# Nanobody mutations at the surface of a Fibrisoma carrier domain

The target is a carrier domain-containing protein from Fibrisoma.

Target sequence: MTNDFDMTDSMNAPVRRMLREMGVRQEALTNEADLTLDLGLDSLDRIDLLVQLEIRYGIRIVDQEWHRLHTIRQMEYYVAEQIGRKRCLTSSLVKADIETAA

Starting nanobody, numbered sequentially along the chain: QVQLVESGGGLVQAGDSLRLACAASGITLSNYSLGWFRQAPGKEREYIARINRRRGSTYYADSVKGRYTISRDNAKNTAYLQMNSLKPEDTANYYCAAIRGPFIPIKEEFMDYWGQGTQVTVSS

Here is the predicted structure of the unmutated complex.
Amino acid sequence: MTNDFDMTDSMNAPVRRMLREMGVRQEALTNEADLTLDLGLDSLDRIDLLVQLEIRYGIRIVDQEWHRLHTIRQMEYYVAEQIGRKRCLTSSLVKADIETAA
Amino acid sequence: QVQLVESGGGLVQAGDSLRLACAASGITLSNYSLGWFRQAPGKEREYIARINRRRGSTYYADSVKGRYTISRDNAKNTAYLQMNSLKPEDTANYYCAAIRGPFIPIKEEFMDYWGQGTQVTVSS
Repeated sequence: MTNDFDMTDSMNAPVRRMLREMGVRQEALTNEADLTLDLGLDSLDRIDLLVQLEIRYGIRIVDQEWHRLHTIRQMEYYVAEQIGRKRCLTSSLVKADIETAA
Repeated sequence: QVQLVESGGGLVQAGDSLRLACAASGITLSNYSLGWFRQAPGKEREYIARINRRRGSTYYADSVKGRYTISRDNAKNTAYLQMNSLKPEDTANYYCAAIRGPFIPIKEEFMDYWGQGTQVTVSS
């Protein structure tokens, strides 16, 4: 995995990747871009984005926290945090299972 | 060859309504998100209205919100801008623009095609 420092600026960062797949032009995907004001996503589009991120990365996104995020930078940091939390939890569970099975 | 041709401009009085049309050839507008921009004398071109392809959601600049309505008729391959309650400040050259895809960014540099413009002059 590339380290999390590239997650906000990489074209393969989770939110940027999903927005490209939804059809947003890559050139419009800047850290400062507001999803509604700059990119033209409506509230249903933002929910679609949330759902696709949860499915693709196996994470949970809290609606209350999501609706307060407006820019790609904000959303990328939030999503990277959720991916990191899931990876840490998954690793701990696998470790515990191996130790008890011995 | 792709062309967007605006029509419907002219000289009107303050308070009048006017409908601009943007007829497309060489592309199928149903695959595009659409916008209207305007440029007043001595000013930079400004965004005024957008309609995305995905859900037909519309967005308006504050200066025209409530007075202008963007729409499209895919069967006629044409976009429209209904302008009501016109003011002298609305005097400008009006341009339609198209970008392929479900969304339309606010910045003009992302548009794939532009019309040549139609002049609207609103006298007091």

All structures and outcomes described here are computed predictions, and none has been measured experimentally.

## The target's Gly40 loop and Met22–Ala28 stretch

If proline is put in place of the nanobody's Tyr59, binding is predicted to be far poorer than for the starting design, the initial baseline. Tyr59, in CDR2, rests against the target's Gly40 and hydrogen-bonds to its backbone. No reliable complex is predicted for the variant. Proline has neither the reach nor the polar group for that bond, and it may also distort the local backbone.

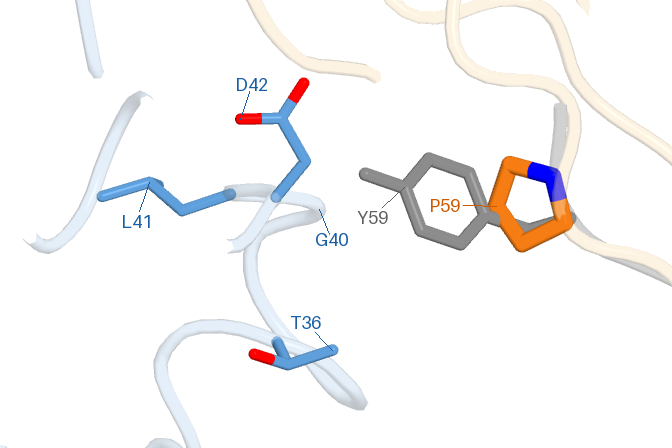
Proline in place of Tyr59, overlaid on the earlier pose near target Gly40, with the old side chain gray, the new one orange and target residues blue. The close-ups each come from a single predicted structure, whose polar contacts are dashed; the description keeps to bonds found in a majority of the models.

The nanobody carrying arginine in place of Phe110 is predicted to underperform the baseline by a wide margin. This CDR3 phenylalanine lies against the target's Glu27 and Ala28, whereas the variant finds no convincing position on the target. Although arginine could in principle pair with Glu27, the result suggests that a flat, nonpolar surface is more useful here.

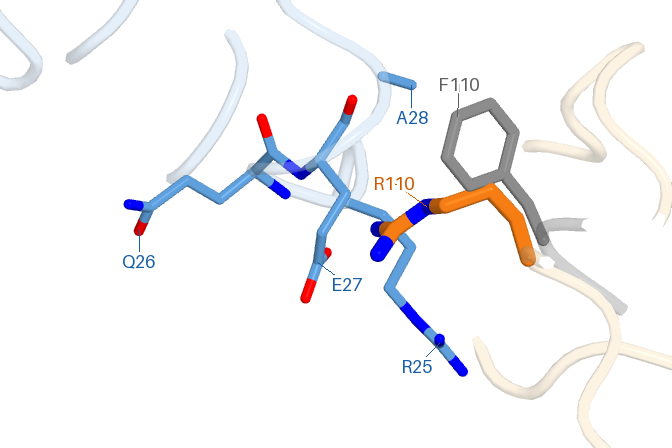
Arginine in place of Phe110, overlaid on the earlier pose beside target Arg25, Glu27 and Ala28.

Following the introduction of glutamine in place of Phe103, the complex shows severely impaired predicted binding. From CDR3, Phe103 contacts a largely hydrophobic patch of the target formed by Met22, Val24 and Leu41, with Asp45 alongside. With glutamine, the binding mode becomes uncertain. A smaller, polar side chain presumably cannot cover this patch as an aromatic ring does.

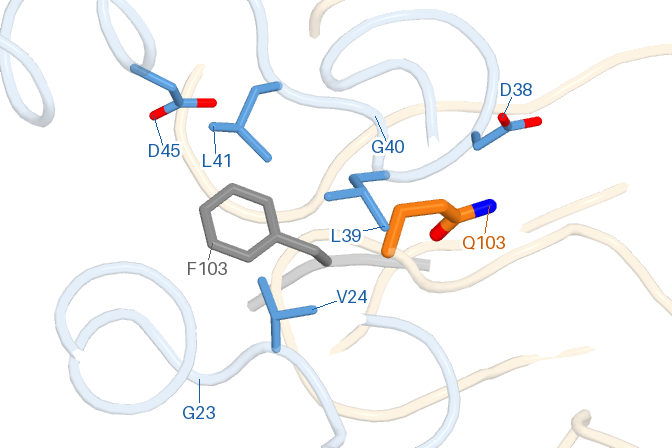
Glutamine in place of Phe103, with target Val24, Leu41 and Asp45.

The predicted interaction suffers greatly with glutamine in place of Asp112. This CDR3 aspartate forms a salt bridge with the target's Arg25, and the variant cannot be placed with confidence. Glutamine can still form hydrogen bonds but is longer and uncharged, so loss of the charge pairing is the likeliest explanation.

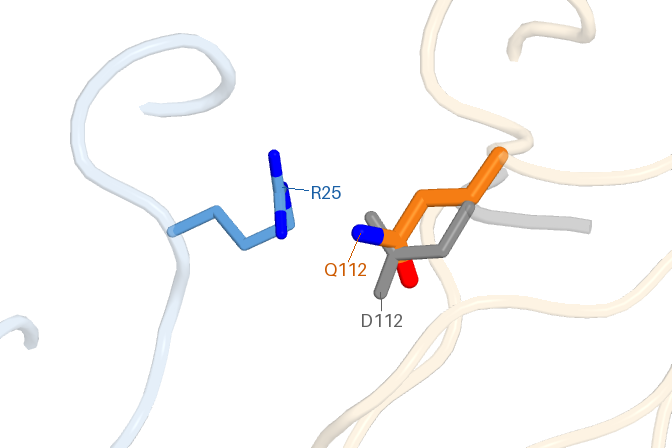
Glutamine in place of Asp112, with target Arg25.

## Around the target's Leu37, Ala28 and Gly40

With tyrosine in place of Arg50, the modelled result is much weaker binding. Arg50, in CDR2, hydrogen-bonds to the backbone of the target's Leu37, and no dependable arrangement emerges once it is replaced. Arginine's long, flexible side chain is well suited to donating hydrogen bonds to backbone carbonyls. A rigid ring probably cannot bring its hydroxyl to the same spot.

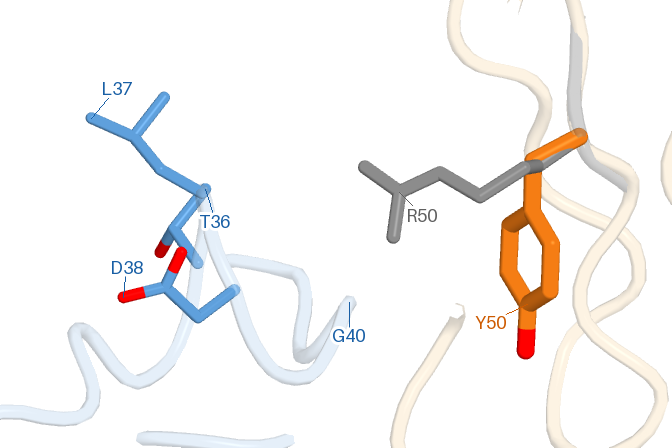
Tyrosine in place of Arg50, overlaid on the earlier pose near target Thr36 and Leu37.

The variant with phenylalanine in place of Pro105 is expected to bind far worse. Pro105, in CDR3, sits against the target's Ala28, while the variant has no well-defined complex to compare with it. The mutation both adds bulk and removes a constraint on the loop's backbone, and the contacts do not reveal whether either is responsible.

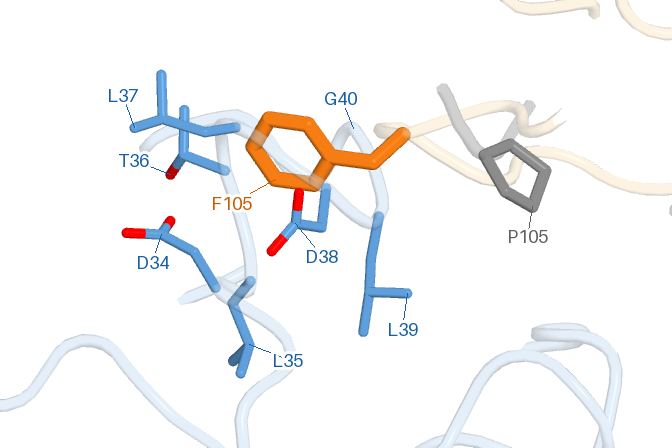
Phenylalanine in place of Pro105, overlaid on the earlier pose near target Asp38 and Leu39.

If glutamine is put in place of Tyr59, binding is predicted to be better. Like tyrosine, glutamine lies against the target's Gly40 and hydrogen-bonds to its backbone. The differences appear elsewhere on the nanobody: Arg50 gains a hydrogen bond to the backbone of target Thr36, Ser57 comes to rest on target Asp42, and Pro105 leaves target Ala28. The slimmer side chain may let CDR2 settle more closely while preserving the bond that proline could not make. This variant becomes the baseline.

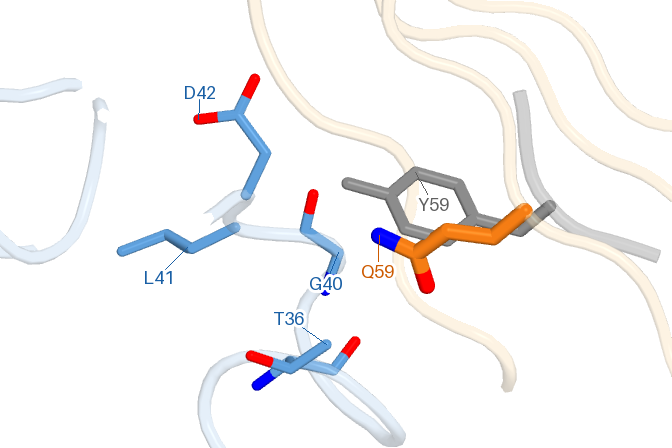
Glutamine in place of Tyr59, with target Thr36, Gly40 and Asp42.

## The target's aspartates

The nanobody carrying tyrosine in place of Arg55 is expected to fall far below the Gln59 baseline in binding. Arg55, in CDR2, forms salt bridges with the target's Asp42, Asp45 and Asp48 and also touches Leu44. The prediction for the variant settles on no trustworthy orientation. Tyrosine might cover the leucine, but it has no positive charge to offer the clustered carboxylates, which plausibly accounts for the loss.

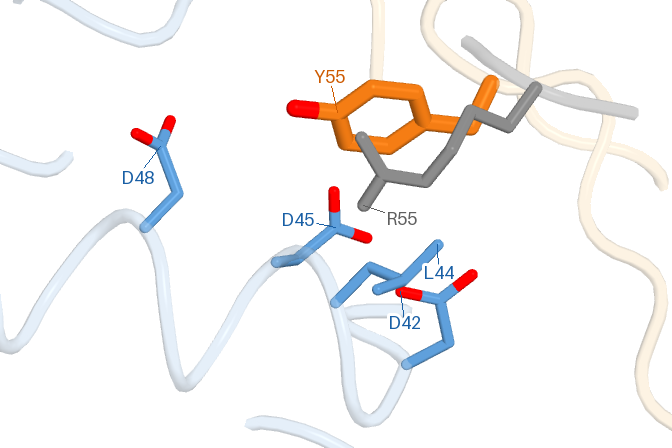
Tyrosine in place of Arg55, with target Asp42, Leu44, Asp45 and Asp48.

Following the introduction of lysine in place of Ile106, computed binding is strongly impaired. Ile106, in CDR3, lies against the target's Asp38, and their backbones share a hydrogen bond. A lysine beside an aspartate might seem attractive, yet no credible complex results. Because lysine retains the backbone groups needed for the bond, the compact, branched shape of isoleucine may be what holds this part of the loop in position.

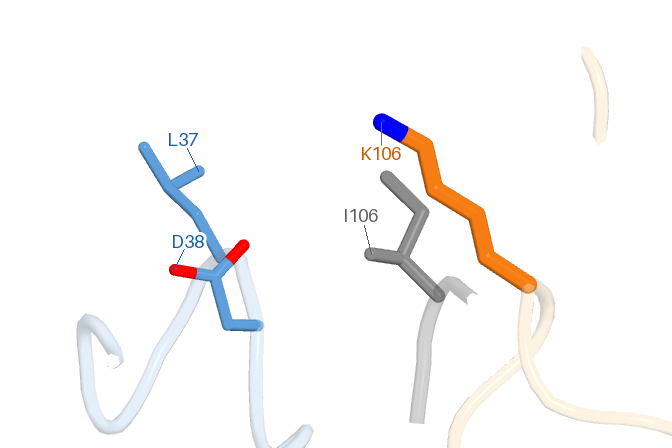
Lysine in place of Ile106, with target Leu37 and Asp38.

The predicted interaction is essentially unaffected by tyrosine in place of Phe103. The ring keeps its contacts with the target's Met22, Val24, Leu41 and Asp45, and the new hydroxyl adds a hydrogen bond to Asp45. That bond may do little more than repay the cost of removing water from the polar groups. Together with the glutamine variant, this suggests that the ring is the important feature. The baseline keeps Phe103.

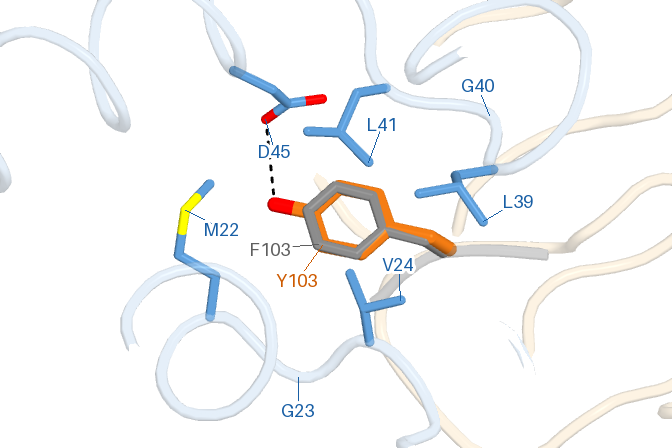
Tyrosine in place of Phe103, with target Met22, Val24, Leu41 and Asp45.

## CDR2 and CDR3 along the target's Thr36–Gly40 segment

With tryptophan in place of Gln59, the modelled result is far poorer binding. Both the hydrogen bond and the packing at the target's Gly40 disappear, and the indole only grazes target Leu37. The nanobody's Pro105 returns to target Ala28, evidently without compensating. Position 59 therefore seems to need a polar group that reaches the Gly40 backbone, which glutamine and tyrosine supply but proline and tryptophan do not.

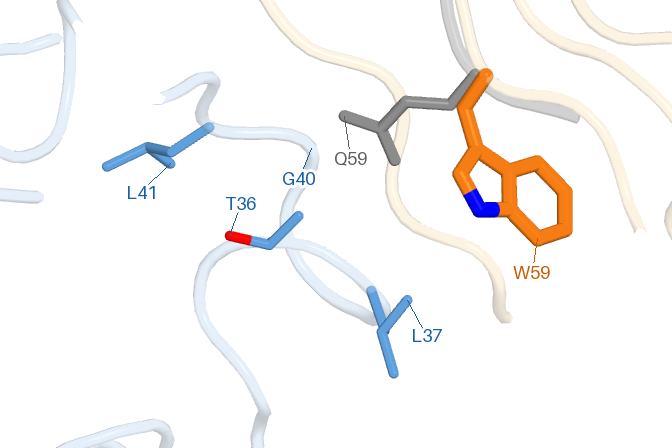
Tryptophan in place of Gln59, with target Leu37 and Gly40.

The variant with tyrosine in place of Pro105 is predicted to bind better. In the baseline, the proline only brushes the target's Asp38 and Leu39. Tyrosine lies against Val24, Arg25, Ala28 and Leu39 of the target and hydrogen-bonds to the Arg25 backbone, turning a marginal contact into an extensive one. Since phenylalanine fares so poorly at this position, the hydroxyl may be what anchors the ring. However, phenylalanine is tested alongside Tyr59 and tyrosine alongside Gln59, so the comparison does not isolate the hydroxyl. Tyr105 joins Gln59 in the baseline.

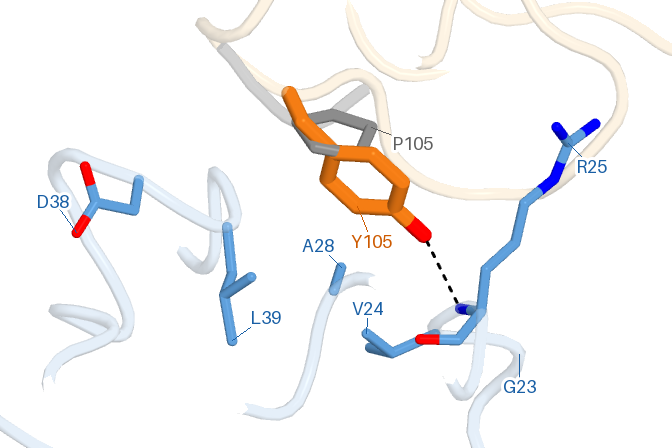
Tyrosine in place of Pro105, with target Val24, Arg25, Ala28 and Leu39.

If phenylalanine is put in place of Ile106, binding is expected to be much poorer. The baseline retains isoleucine's packing and backbone hydrogen bond with the target's Asp38, but the variant's placement is left unresolved. Hydrophobicity alone thus appears insufficient. Both lysine and phenylalanine are longer than isoleucine and lack its branch next to the backbone, consistent with a site that selects for shape.

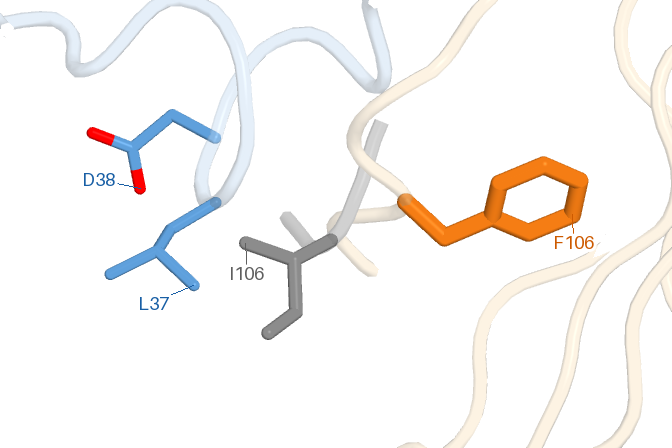
Phenylalanine in place of Ile106, overlaid on the earlier pose beside target Leu37 and Asp38.

The nanobody carrying proline in place of Arg50 is predicted to bind far less well than the baseline. Arg50 now hydrogen-bonds to the backbone of both Thr36 and Leu37 in the target, and without it no reliable complex is obtained. Proline can donate no hydrogen bond and may also disturb the strand leading into the CDR2 loop.

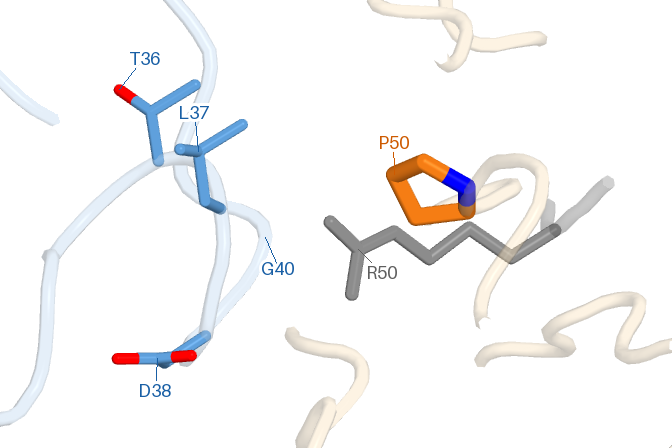
Proline in place of Arg50, with target Thr36 and Leu37.

Following the introduction of asparagine in place of Arg50, the complex shows greatly impaired predicted binding, and its geometry is again uncertain. Asparagine can donate hydrogen bonds, but it is probably too short to reach the backbone of target Thr36 and Leu37. Tyrosine, proline and asparagine all lack arginine's combination of length, flexibility and positive charge, and these variants cannot separate those contributions.

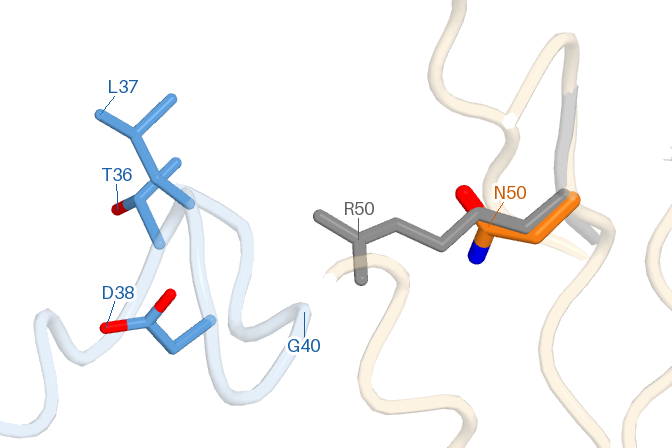
Asparagine in place of Arg50, overlaid on the earlier pose near target Thr36 and Leu37.

The predicted interaction benefits greatly from phenylalanine in place of Ile104. This CDR3 isoleucine makes only glancing contact with the target's Leu39 and Gly40, and phenylalanine is similarly peripheral, skimming those residues and Asp38. Elsewhere, the nanobody's Ser57 loses its packing against target Asp42, and its Ile99 loses contact with target Arg25. These contacts do not explain the gain. The ring might stabilize the conformation of CDR3, but that is conjecture. The mutation is retained.

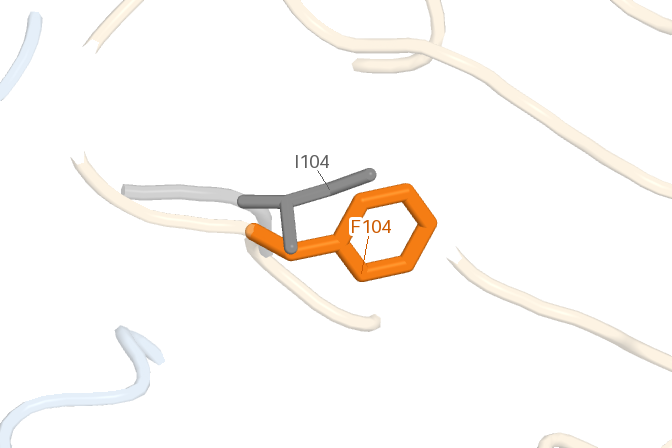
Phenylalanine in place of Ile104, with no target residue close enough to be drawn.

## The interface as a whole

The best design combines glutamine in place of Tyr59, phenylalanine in place of Ile104 and tyrosine in place of Pro105. It is predicted to bind far better than the starting nanobody, and its interface is modelled with confidence.

Final sequence: QVQLVESGGGLVQAGDSLRLACAASGITLSNYSLGWFRQAPGKEREYIARINRRRGSTQYADSVKGRYTISRDNAKNTAYLQMNSLKPEDTANYYCAAIRGPFFYIKEEFMDYWGQGTQVTVSS

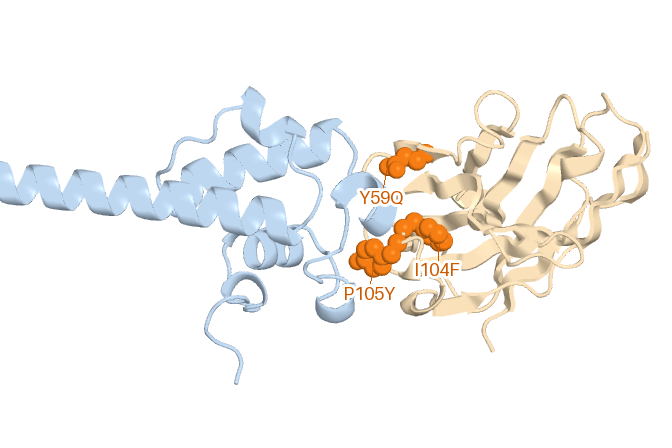
The final complex, with the target pale blue, the nanobody pale orange and the side chains that differ from the start as orange spheres.

In CDR2, the predictions favor positive charge facing the target's Asp42, Asp45 and Asp48. Arg55 supplies it, joined at Asp45 and Asp48 by the untested Arg54. They also favor side chains that hydrogen-bond to the target's backbone: a long arginine at position 50 for Thr36 and Leu37, and glutamine at position 59 for Gly40, which the nanobody's Asn52 also engages.

In CDR3, the predictions favor phenylalanine or tyrosine at position 103, over the target's Met22, Val24 and Leu41, along with isoleucine at 106 against target Asp38 and phenylalanine at 110 against target Glu27 and Ala28. The target's Arg25 is a focal point, pairing with the nanobody's Asp112 and forming hydrogen bonds with Tyr105 and the backbone of Arg100 and Phe110. Phenylalanine is preferred at 104 despite scarcely meeting the target.

The same predictions argue against removing the charges at positions 50, 55 and 112, giving up the rings at 103 and 110, lengthening the side chain at 106, or losing the bond from position 59 to Gly40. A nearby acidic target residue is not sufficient reason to replace a nonpolar contact with a positive charge. The favored mutations instead preserve an existing hydrogen bond with a slimmer side chain, or place a ring where the baseline makes little contact.